A protein surface made largely of loops poses a mixed chemical problem. Its exposed nonpolar side chains invite cover, while the charges and backbone groups among them need polar partners if they are to give up water. The bacterial immunity protein Imm1 offered such a site, with a short stretch of strand and some helix beside the loops, to an antibody Fv.

Target sequence: MCALINGELGWLMYLREPGDAGMSSRNPDYAGPEAATIDYLLENGQRDEYPASWALPVATLQRAIDAFRADGLPPAFVLWHRDD

Starting design: VH: DVQLQESGPSLVKPSQTLSLTCSVTGDSMTSRYWSWIRKFPGNRLEYMGFVDNEGDNNYNPSLKSRISITRDTSKNQYYLDLNSVTTEDTATYYCANFSLKYWGQGTLVTVSA VL: DIVLTQSPATLSVTPGNSVSLSCRASQSLGAYTHWYQQKSHESPRLLIKYTDELESGIPSRFSGSGSGTDFTLSINSVETEDFGMYFCQQLFNNLLTFGGGTKLEIK

Here is the predicted structure of the unmutated complex.
């Protein structure tokens, strides 16, 4: 499970197995513009844009990371979207 | 601030479709996920489902294929249709956002012959 | 699916005393519990999110705790305005589930 973070916001992706489309987190309480995006700096130095409506507070991301480290499962308290 | 208001009939006959409207002000329909919840006599709450920011749905399995939640983004409204109702569907119906912070005032729907 | 069991079903208390309301989940899933109050003729109001985070505008006499399957809402020095129904709620597999509720009433 990986997190993309920009300041106090970010989103989560979970890839289970090769060939799995994976899952990405959603923020169902996002209140901003529909078409807004946030830039993220990837580990390879590339910048990618993702919908601002996916972004969760860092505190929520930390809860999710801690839960994943404890049991290896995508946290049940995150709203997941299947990317297939 | 976000405000929600339910509207629709207060009396529905058994076997008919219960149809409600939620009017949303202070936010765009396309920015959030929007929910329907009901409270039965005896104070039990049941989460019915949501429509997401793309218009897709997630329903409580207990309602099976009887439920439909739709939206009209041009009117900033979303809707509940519950098919084939019985007296057991008598409840107060609420619209709310996904995190259940903003609630409508609720509307009592009685299912009776 | 999970089941949230709240106890007691009814709790009678004299204003000024402190109480604790229980919510037990049928499974330990690393979940967070949210708590709602509903007074007569009102819509539910969010009190506590993520087990122990007090919602903005909610009095500090409310607090939450718990982990695993056992969660608690505490009210320190109950006031007359606190009487009503209390519900716990969890998100699990994109579905929200409520507990059966606890009625807090005057003794």

Residues are numbered sequentially along each chain, not by an antibody convention; those marked heavy or light belong to the antibody. Every structure and outcome here was computed, and none was measured in an experiment.

In the starting model, the heavy chain covered target Pro28 and Leu79 with aromatic rings and hydrogen-bonded to Asp29 and Glu34. The light chain met target Arg63 and the segment from Ala76 to Trp80.

With heavy Tyr33Trp, light Tyr50Trp and light Asn94Phe, the binder was predicted to grip the target far worse. The tyrosines had rested against target Pro28, Leu79 and Arg63, and the asparagine had hydrogen-bonded to the Trp80 backbone. Larger rings may have crowded the interface, but no reliable pose emerged to show it. The starting design was retained.

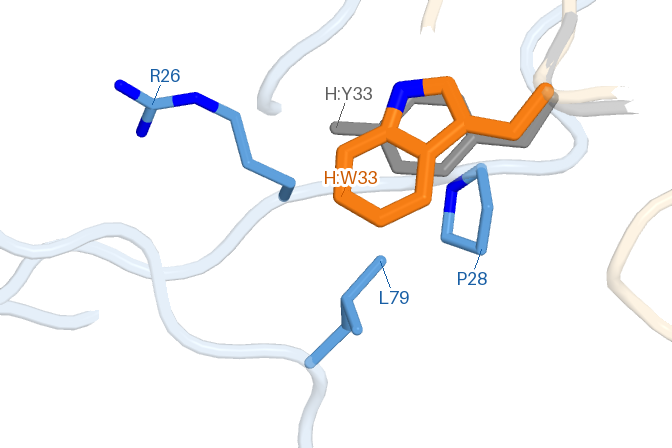
Heavy Tyr33Trp laid onto the earlier pose near target Arg26, Pro28 and Leu79, with the old side chain gray, the new one orange and target residues blue. Each close-up shows one of several predicted models, with close polar atoms joined by dashes; the text goes by what most predictions agree on, which may be fewer bonds.

The next variant carried light Leu29Tyr and Ala31Gly; predicted affinity increased relative to the starting design. The leucine had only grazed target Ala76, whereas the tyrosine lay against both Ala76 and Phe77, and the glycine brushed Arg63 and Phe77. Light Asn93 gained a backbone-to-backbone hydrogen bond with Ala76. A broad ring and a smaller neighbor plausibly fitted this nonpolar patch more closely. Both mutations were carried forward.

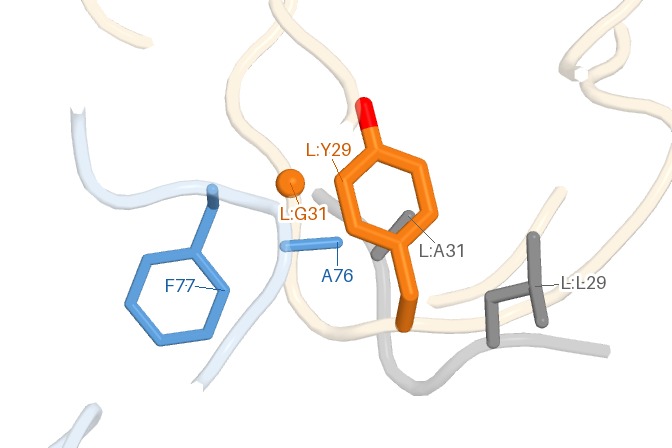
Light Leu29Tyr and Ala31Gly with target Ala76 and Phe77.

Heavy Ser31Asn, heavy Glu54Arg and light Phe92Tyr were a probable improvement. Heavy position 31, formerly just touching target Tyr30, now settled against Gly32 and hydrogen-bonded to it through the backbone, which glycine leaves accessible. The arginine lay along target Glu34, a better charge match than glutamate, though it also approached the positive Arg26. Light Tyr92 kept the Ala76 contact, and heavy Asn53 gained a hydrogen bond to target Ser53. The contributions could not be separated, and this variant became the best design so far.

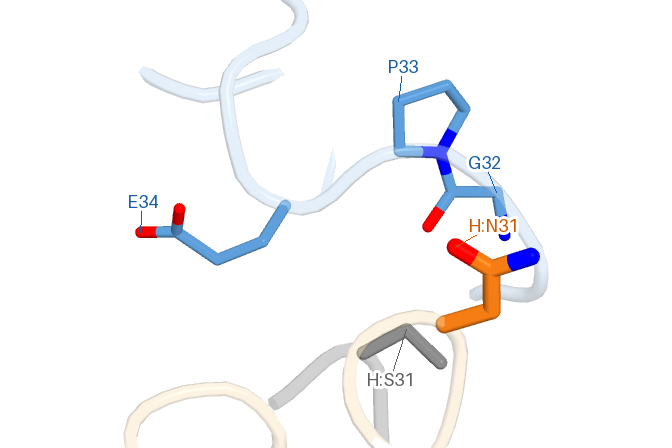
Heavy Ser31Asn with target Gly32, Pro33 and Glu34.

With heavy Arg32Asp and Arg54His, the modelled grip was far weaker. The arginines had leaned on target Ala31 and Glu34; neither replacement held a steady contact, and the pose shifted. Shorter side chains and less positive charge presumably suited this acidic loop poorly.

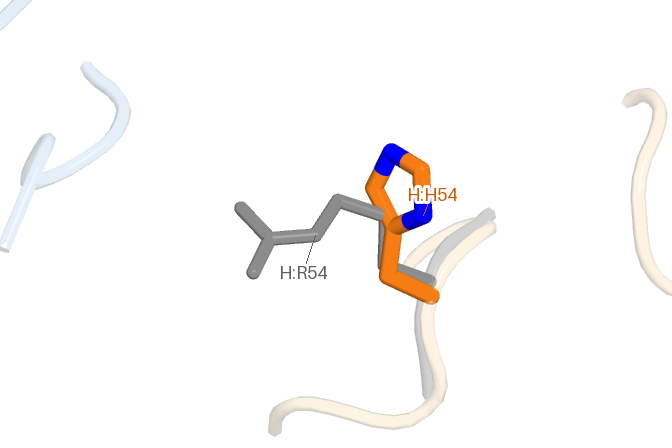
Heavy Arg54His, with the old binder laid onto the new pose and no target residue close enough to draw.

Another variant combined heavy Asn31Ile, heavy Phe98Leu and light Gly31Ala; predicted affinity fell below that of the best design so far. Isoleucine preserved the backbone bond to target Gly32, leucine still met Pro28, and alanine still skimmed Arg63 and Phe77. Apart from heavy Asn53 losing its bond to target Ser53, the contacts offered little explanation.

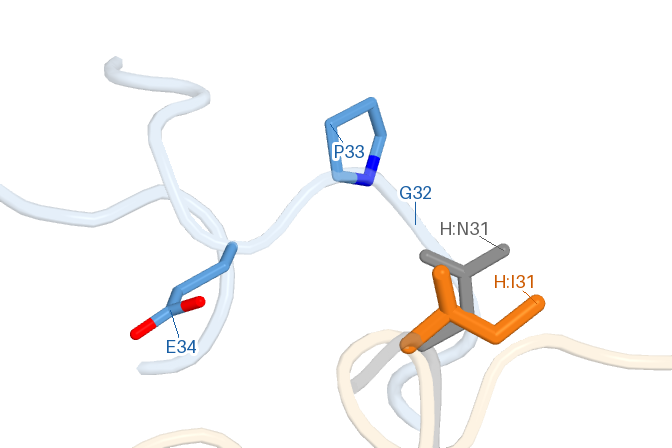
Heavy Asn31Ile with target Gly32, Pro33 and Glu34.

Heavy Asn31Arg with light Gly30Arg was a probable impairment, and a large one. Light Arg30 formed a salt bridge with target Asp71 and touched Ala67 and Ala70, but the glycine's backbone bond to Arg63 disappeared. Heavy Arg31 lay against target Ala31 and Gly32 without the former backbone bond. The new ion pair apparently could not repay these losses.

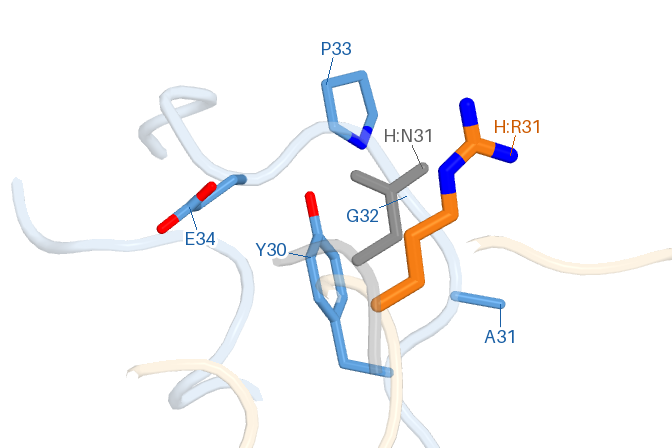
Heavy Asn31Arg with the target loop from Tyr30 to Glu34.

With light Tyr92Arg and Asn93Arg, the binder was expected to hold the target much less well. Both original residues had pressed on target Ala76, the asparagine also bonding through its backbone. Both arginines largely let go, and light Tyr29 lost Ala76 and Phe77. Long, charged side chains seemed ill suited to this nonpolar patch.

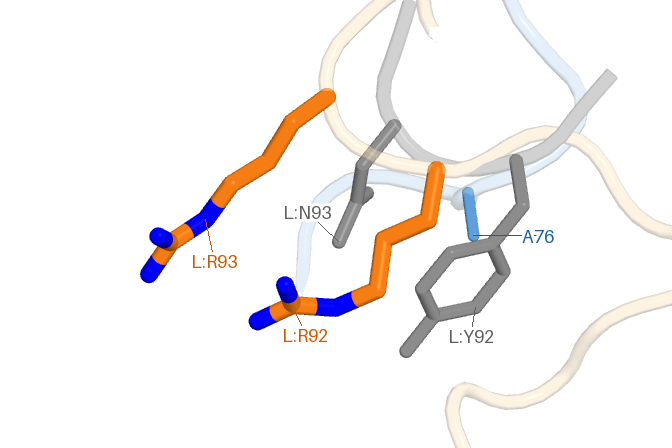
Light Tyr92Arg and Asn93Arg with target Ala76.

A further variant carried heavy Phe50Trp, light Tyr50Leu and light Asn93Arg; computed affinity dropped steeply. These positions had covered target Leu79, hydrogen-bonded to Asp29 and held Ala76, respectively. Leucine lacks the tyrosine's hydrogen-bonding hydroxyl, but without a dependable pose the cause remained open.

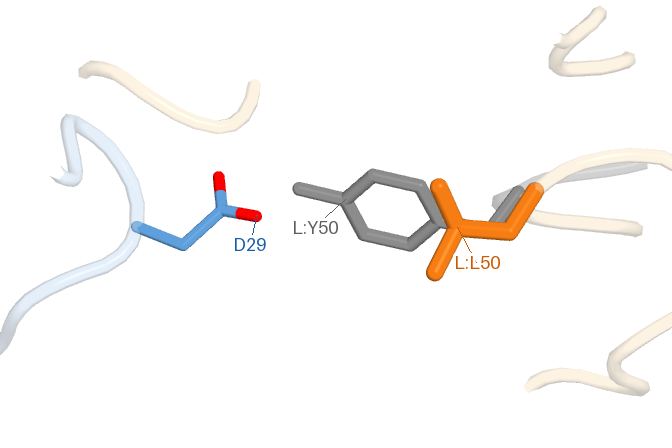
Light Tyr50Leu laid onto the earlier pose beside target Asp29.

Heavy Asn53Ser, heavy Phe98Tyr and light Tyr50Val amounted to a probable severe impairment. The original residues had engaged target Ser53, Pro28 and Asp29, respectively. Valine cannot hydrogen-bond through its side chain, and serine has less reach than asparagine, but the complex was too uncertain to confirm either explanation.

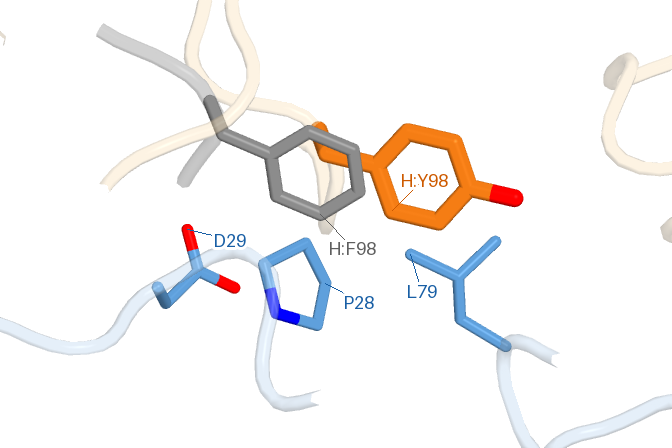
Heavy Phe98Tyr with target Pro28, Asp29 and Leu79.

With heavy Arg32Gly and Ser99Pro, the predicted grip was far worse. Proline met target Pro28, where serine had only brushed Asp29, but glycine gave up the Ala31 contact. Heavy Asn31 also left Gly32, and heavy Tyr33 left Pro28, suggesting that the whole first heavy loop had loosened.

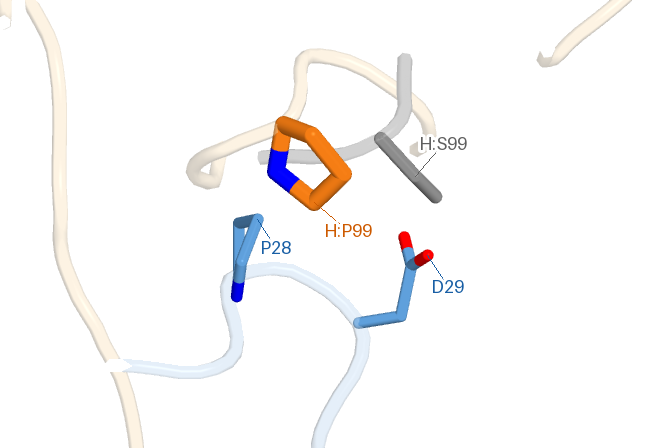
Heavy Ser99Pro with target Pro28 and Asp29.

The variant with heavy Asn53Tyr, light Gly31His and light Asn94His followed; predicted affinity decreased sharply. Light His31 reached target Ala67 and Phe77 and hydrogen-bonded to Asp71. However, heavy Tyr53 found no steady partner, and light His94 stayed on Leu79 without bonding to the Trp80 backbone. The rings did not reproduce the asparagines' hydrogen bonds, which may have outweighed the gain.

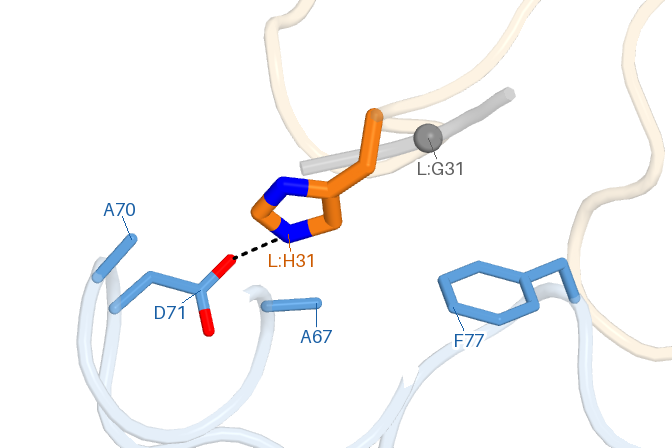
Light Gly31His with target Ala67, Ala70, Asp71 and Phe77, the old binder laid onto the new pose.

Heavy Asn31Arg with light Tyr29Phe was a likely large setback. The arginine bonded to the backbone of target Ala31 in place of Gly32. The phenylalanine lost Phe77 and only grazed Ala76 and Asp71. The tyrosine hydroxyl may have helped position that ring, although the accompanying mutation prevented a clean test.

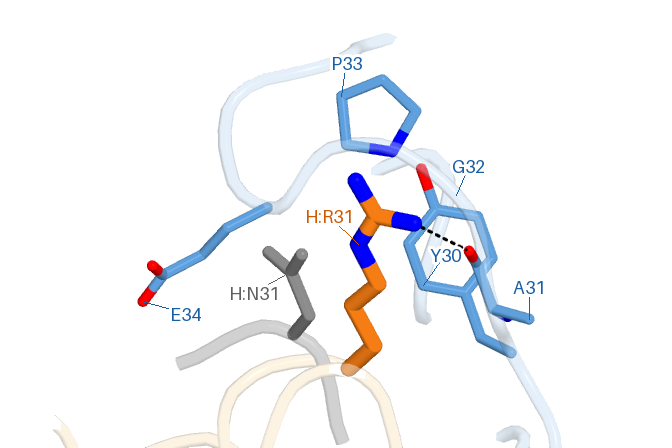
Heavy Asn31Arg with target residues Tyr30 through Glu34.

With heavy Tyr33Glu, heavy Phe98Leu and light Tyr92Phe, the binder was modelled as gripping far less well. The leucine and phenylalanine kept their contacts with target Pro28 and Ala76, but glutamate scarcely reached Asn27 and Pro28. Aromatic faces stack well on proline, whereas a carboxylate offers little such surface and might be repelled by neighboring Asp29.

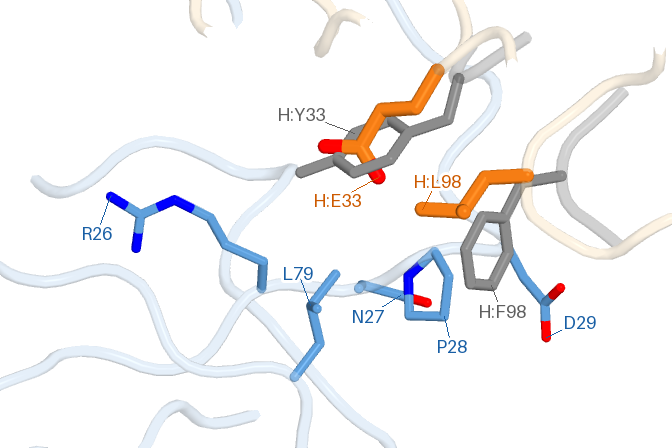
Heavy Tyr33Glu and Phe98Leu with target Arg26 through Asp29 and Leu79.

Another variant introduced heavy Thr30Arg, heavy Ser99Arg and light Asn94Arg; expected affinity fell far below that of the best design so far. Heavy Arg99 made a salt bridge with target Asp29, heavy Arg30 remained marginal near Glu34, and light Arg94 preserved the Leu79 and Trp80 contacts. Yet the hydrogen bonds to target Gly32 and Ser53 vanished, as did heavy Arg54's contact with Glu34, perhaps because the added bulk displaced the heavy loops.

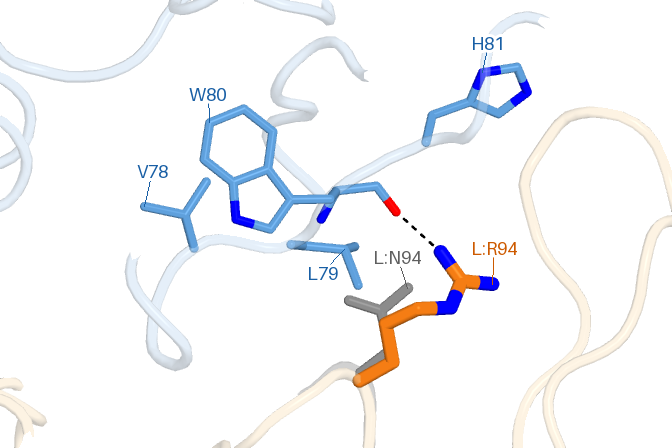
Light Asn94Arg with target Val78, Leu79, Trp80 and His81.

Heavy Arg32Asn with light Tyr50Ile was a probable major impairment. The asparagine left target Ala31 and merely skimmed Pro28 and Tyr30, while isoleucine lost the Asp29 hydrogen bond and found no lasting substitute. Both positions appeared to need the reach of their original side chains.

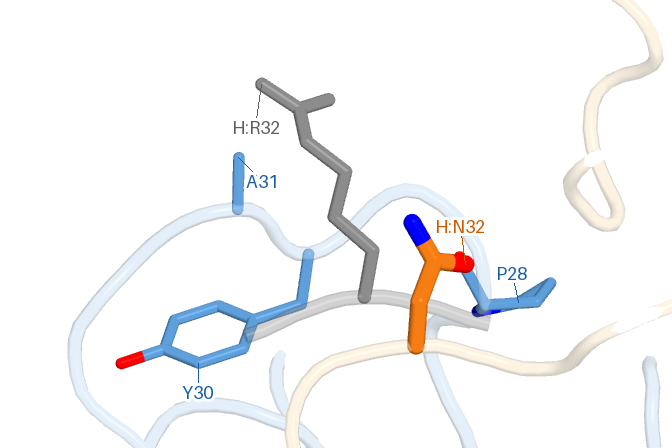
Heavy Arg32Asn with target Pro28, Tyr30 and Ala31.

With heavy Arg54Lys and light Gly31Ala, the computed grip was much weaker. Lysine kept the charge but made only glancing contact with target Glu34, and alanine drifted from Arg63 and Phe77. The bonds to Gly32 and Ser53 were also lost. Arginine's broad guanidinium group may have mattered beyond its charge, though the alanine could also have been responsible.

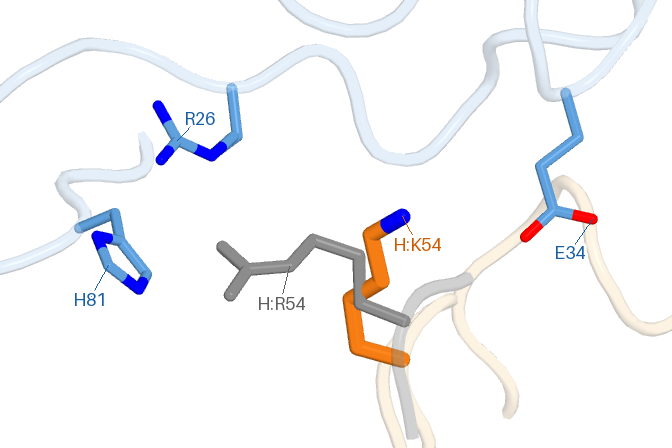
Heavy Arg54Lys with target Arg26, Glu34 and His81.

The next variant paired heavy Ser99Gln with light Asn94Arg; predicted affinity decreased greatly. Glutamine hydrogen-bonded to target Asp29, which serine had hardly touched, and arginine retained Leu79 and Trp80. The mutated positions did not explain the decline, but the more distant bonds to target Gly32 and Ser53 again disappeared.

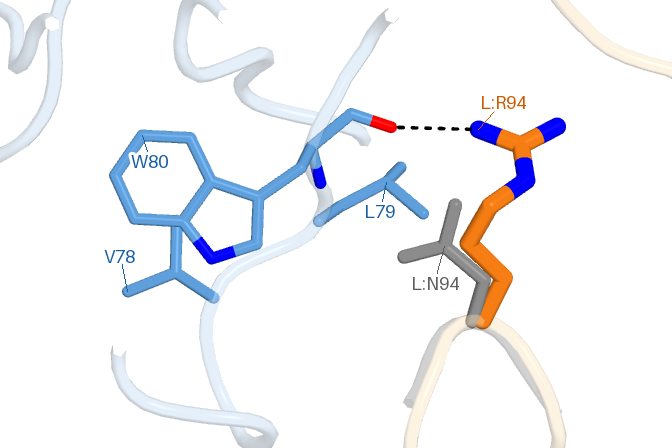
Light Asn94Arg with target Val78, Leu79 and Trp80.

Heavy Phe98Tyr with light Tyr32Ala was a probable large loss. The new tyrosine touched target Leu79 as well as Pro28. The alanine met Phe77 but surrendered both the packing and the hydrogen bond with Arg63, whose flat, charged end is a natural partner for tyrosine. That exchange plausibly cost more than the heavy chain gained.

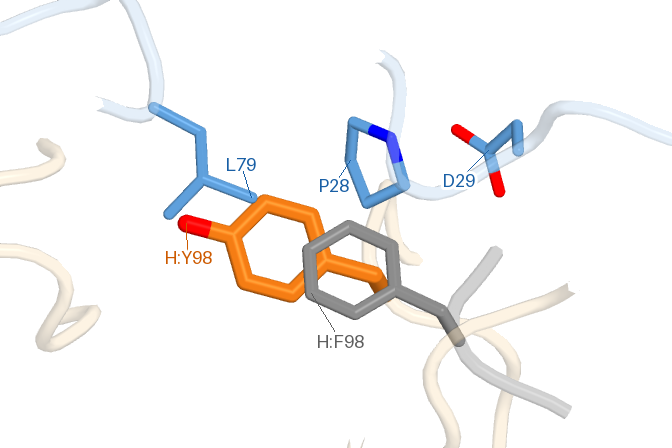
Heavy Phe98Tyr with target Pro28, Asp29 and Leu79.

The best design overall therefore carried light Leu29Tyr, Ala31Gly and Phe92Tyr with heavy Ser31Asn and Glu54Arg. It was predicted to bind far better than the starting design, although its interface was modelled with only moderate confidence.

Final design: VH: DVQLQESGPSLVKPSQTLSLTCSVTGDSMTNRYWSWIRKFPGNRLEYMGFVDNRGDNNYNPSLKSRISITRDTSKNQYYLDLNSVTTEDTATYYCANFSLKYWGQGTLVTVSA VL: DIVLTQSPATLSVTPGNSVSLSCRASQSYGGYTHWYQQKSHESPRLLIKYTDELESGIPSRFSGSGSGTDFTLSINSVETEDFGMYFCQQLYNNLLTFGGGTKLEIK

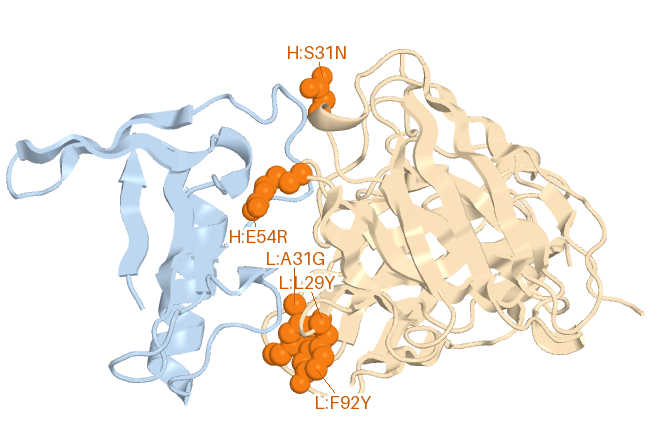
The whole final complex, with the target pale blue, the binder pale orange and side chains that differ from the start as orange spheres.

Because mutations always came in groups, individual preferences remained inferences. The predictions favored aromatic cover on the target's nonpolar residues: heavy Tyr33 and Phe98 on Pro28, heavy Phe50 on Leu79, light Tyr29 on Ala76 and Phe77, and light Tyr92 on Ala76, with a small glycine at light 31. Around that cover they favored tyrosines at light 32 and 50 for target Arg63 and Asp29, and arginines at heavy 32 and 54 along the loop bearing Ala31 and Glu34. Compact asparagines suited heavy 31 and 53 and light 93 and 94, which hydrogen-bonded to target Gly32, Ser53, Ala76 and Trp80, respectively, while light Gly30 bonded to Arg63 through its backbone.

The predictions disfavored shortening those arginines, replacing the contact tyrosines with aliphatic or charged residues, and adding further arginines. Even a new salt bridge brought no predicted net gain in variants that lost the existing backbone hydrogen bonds.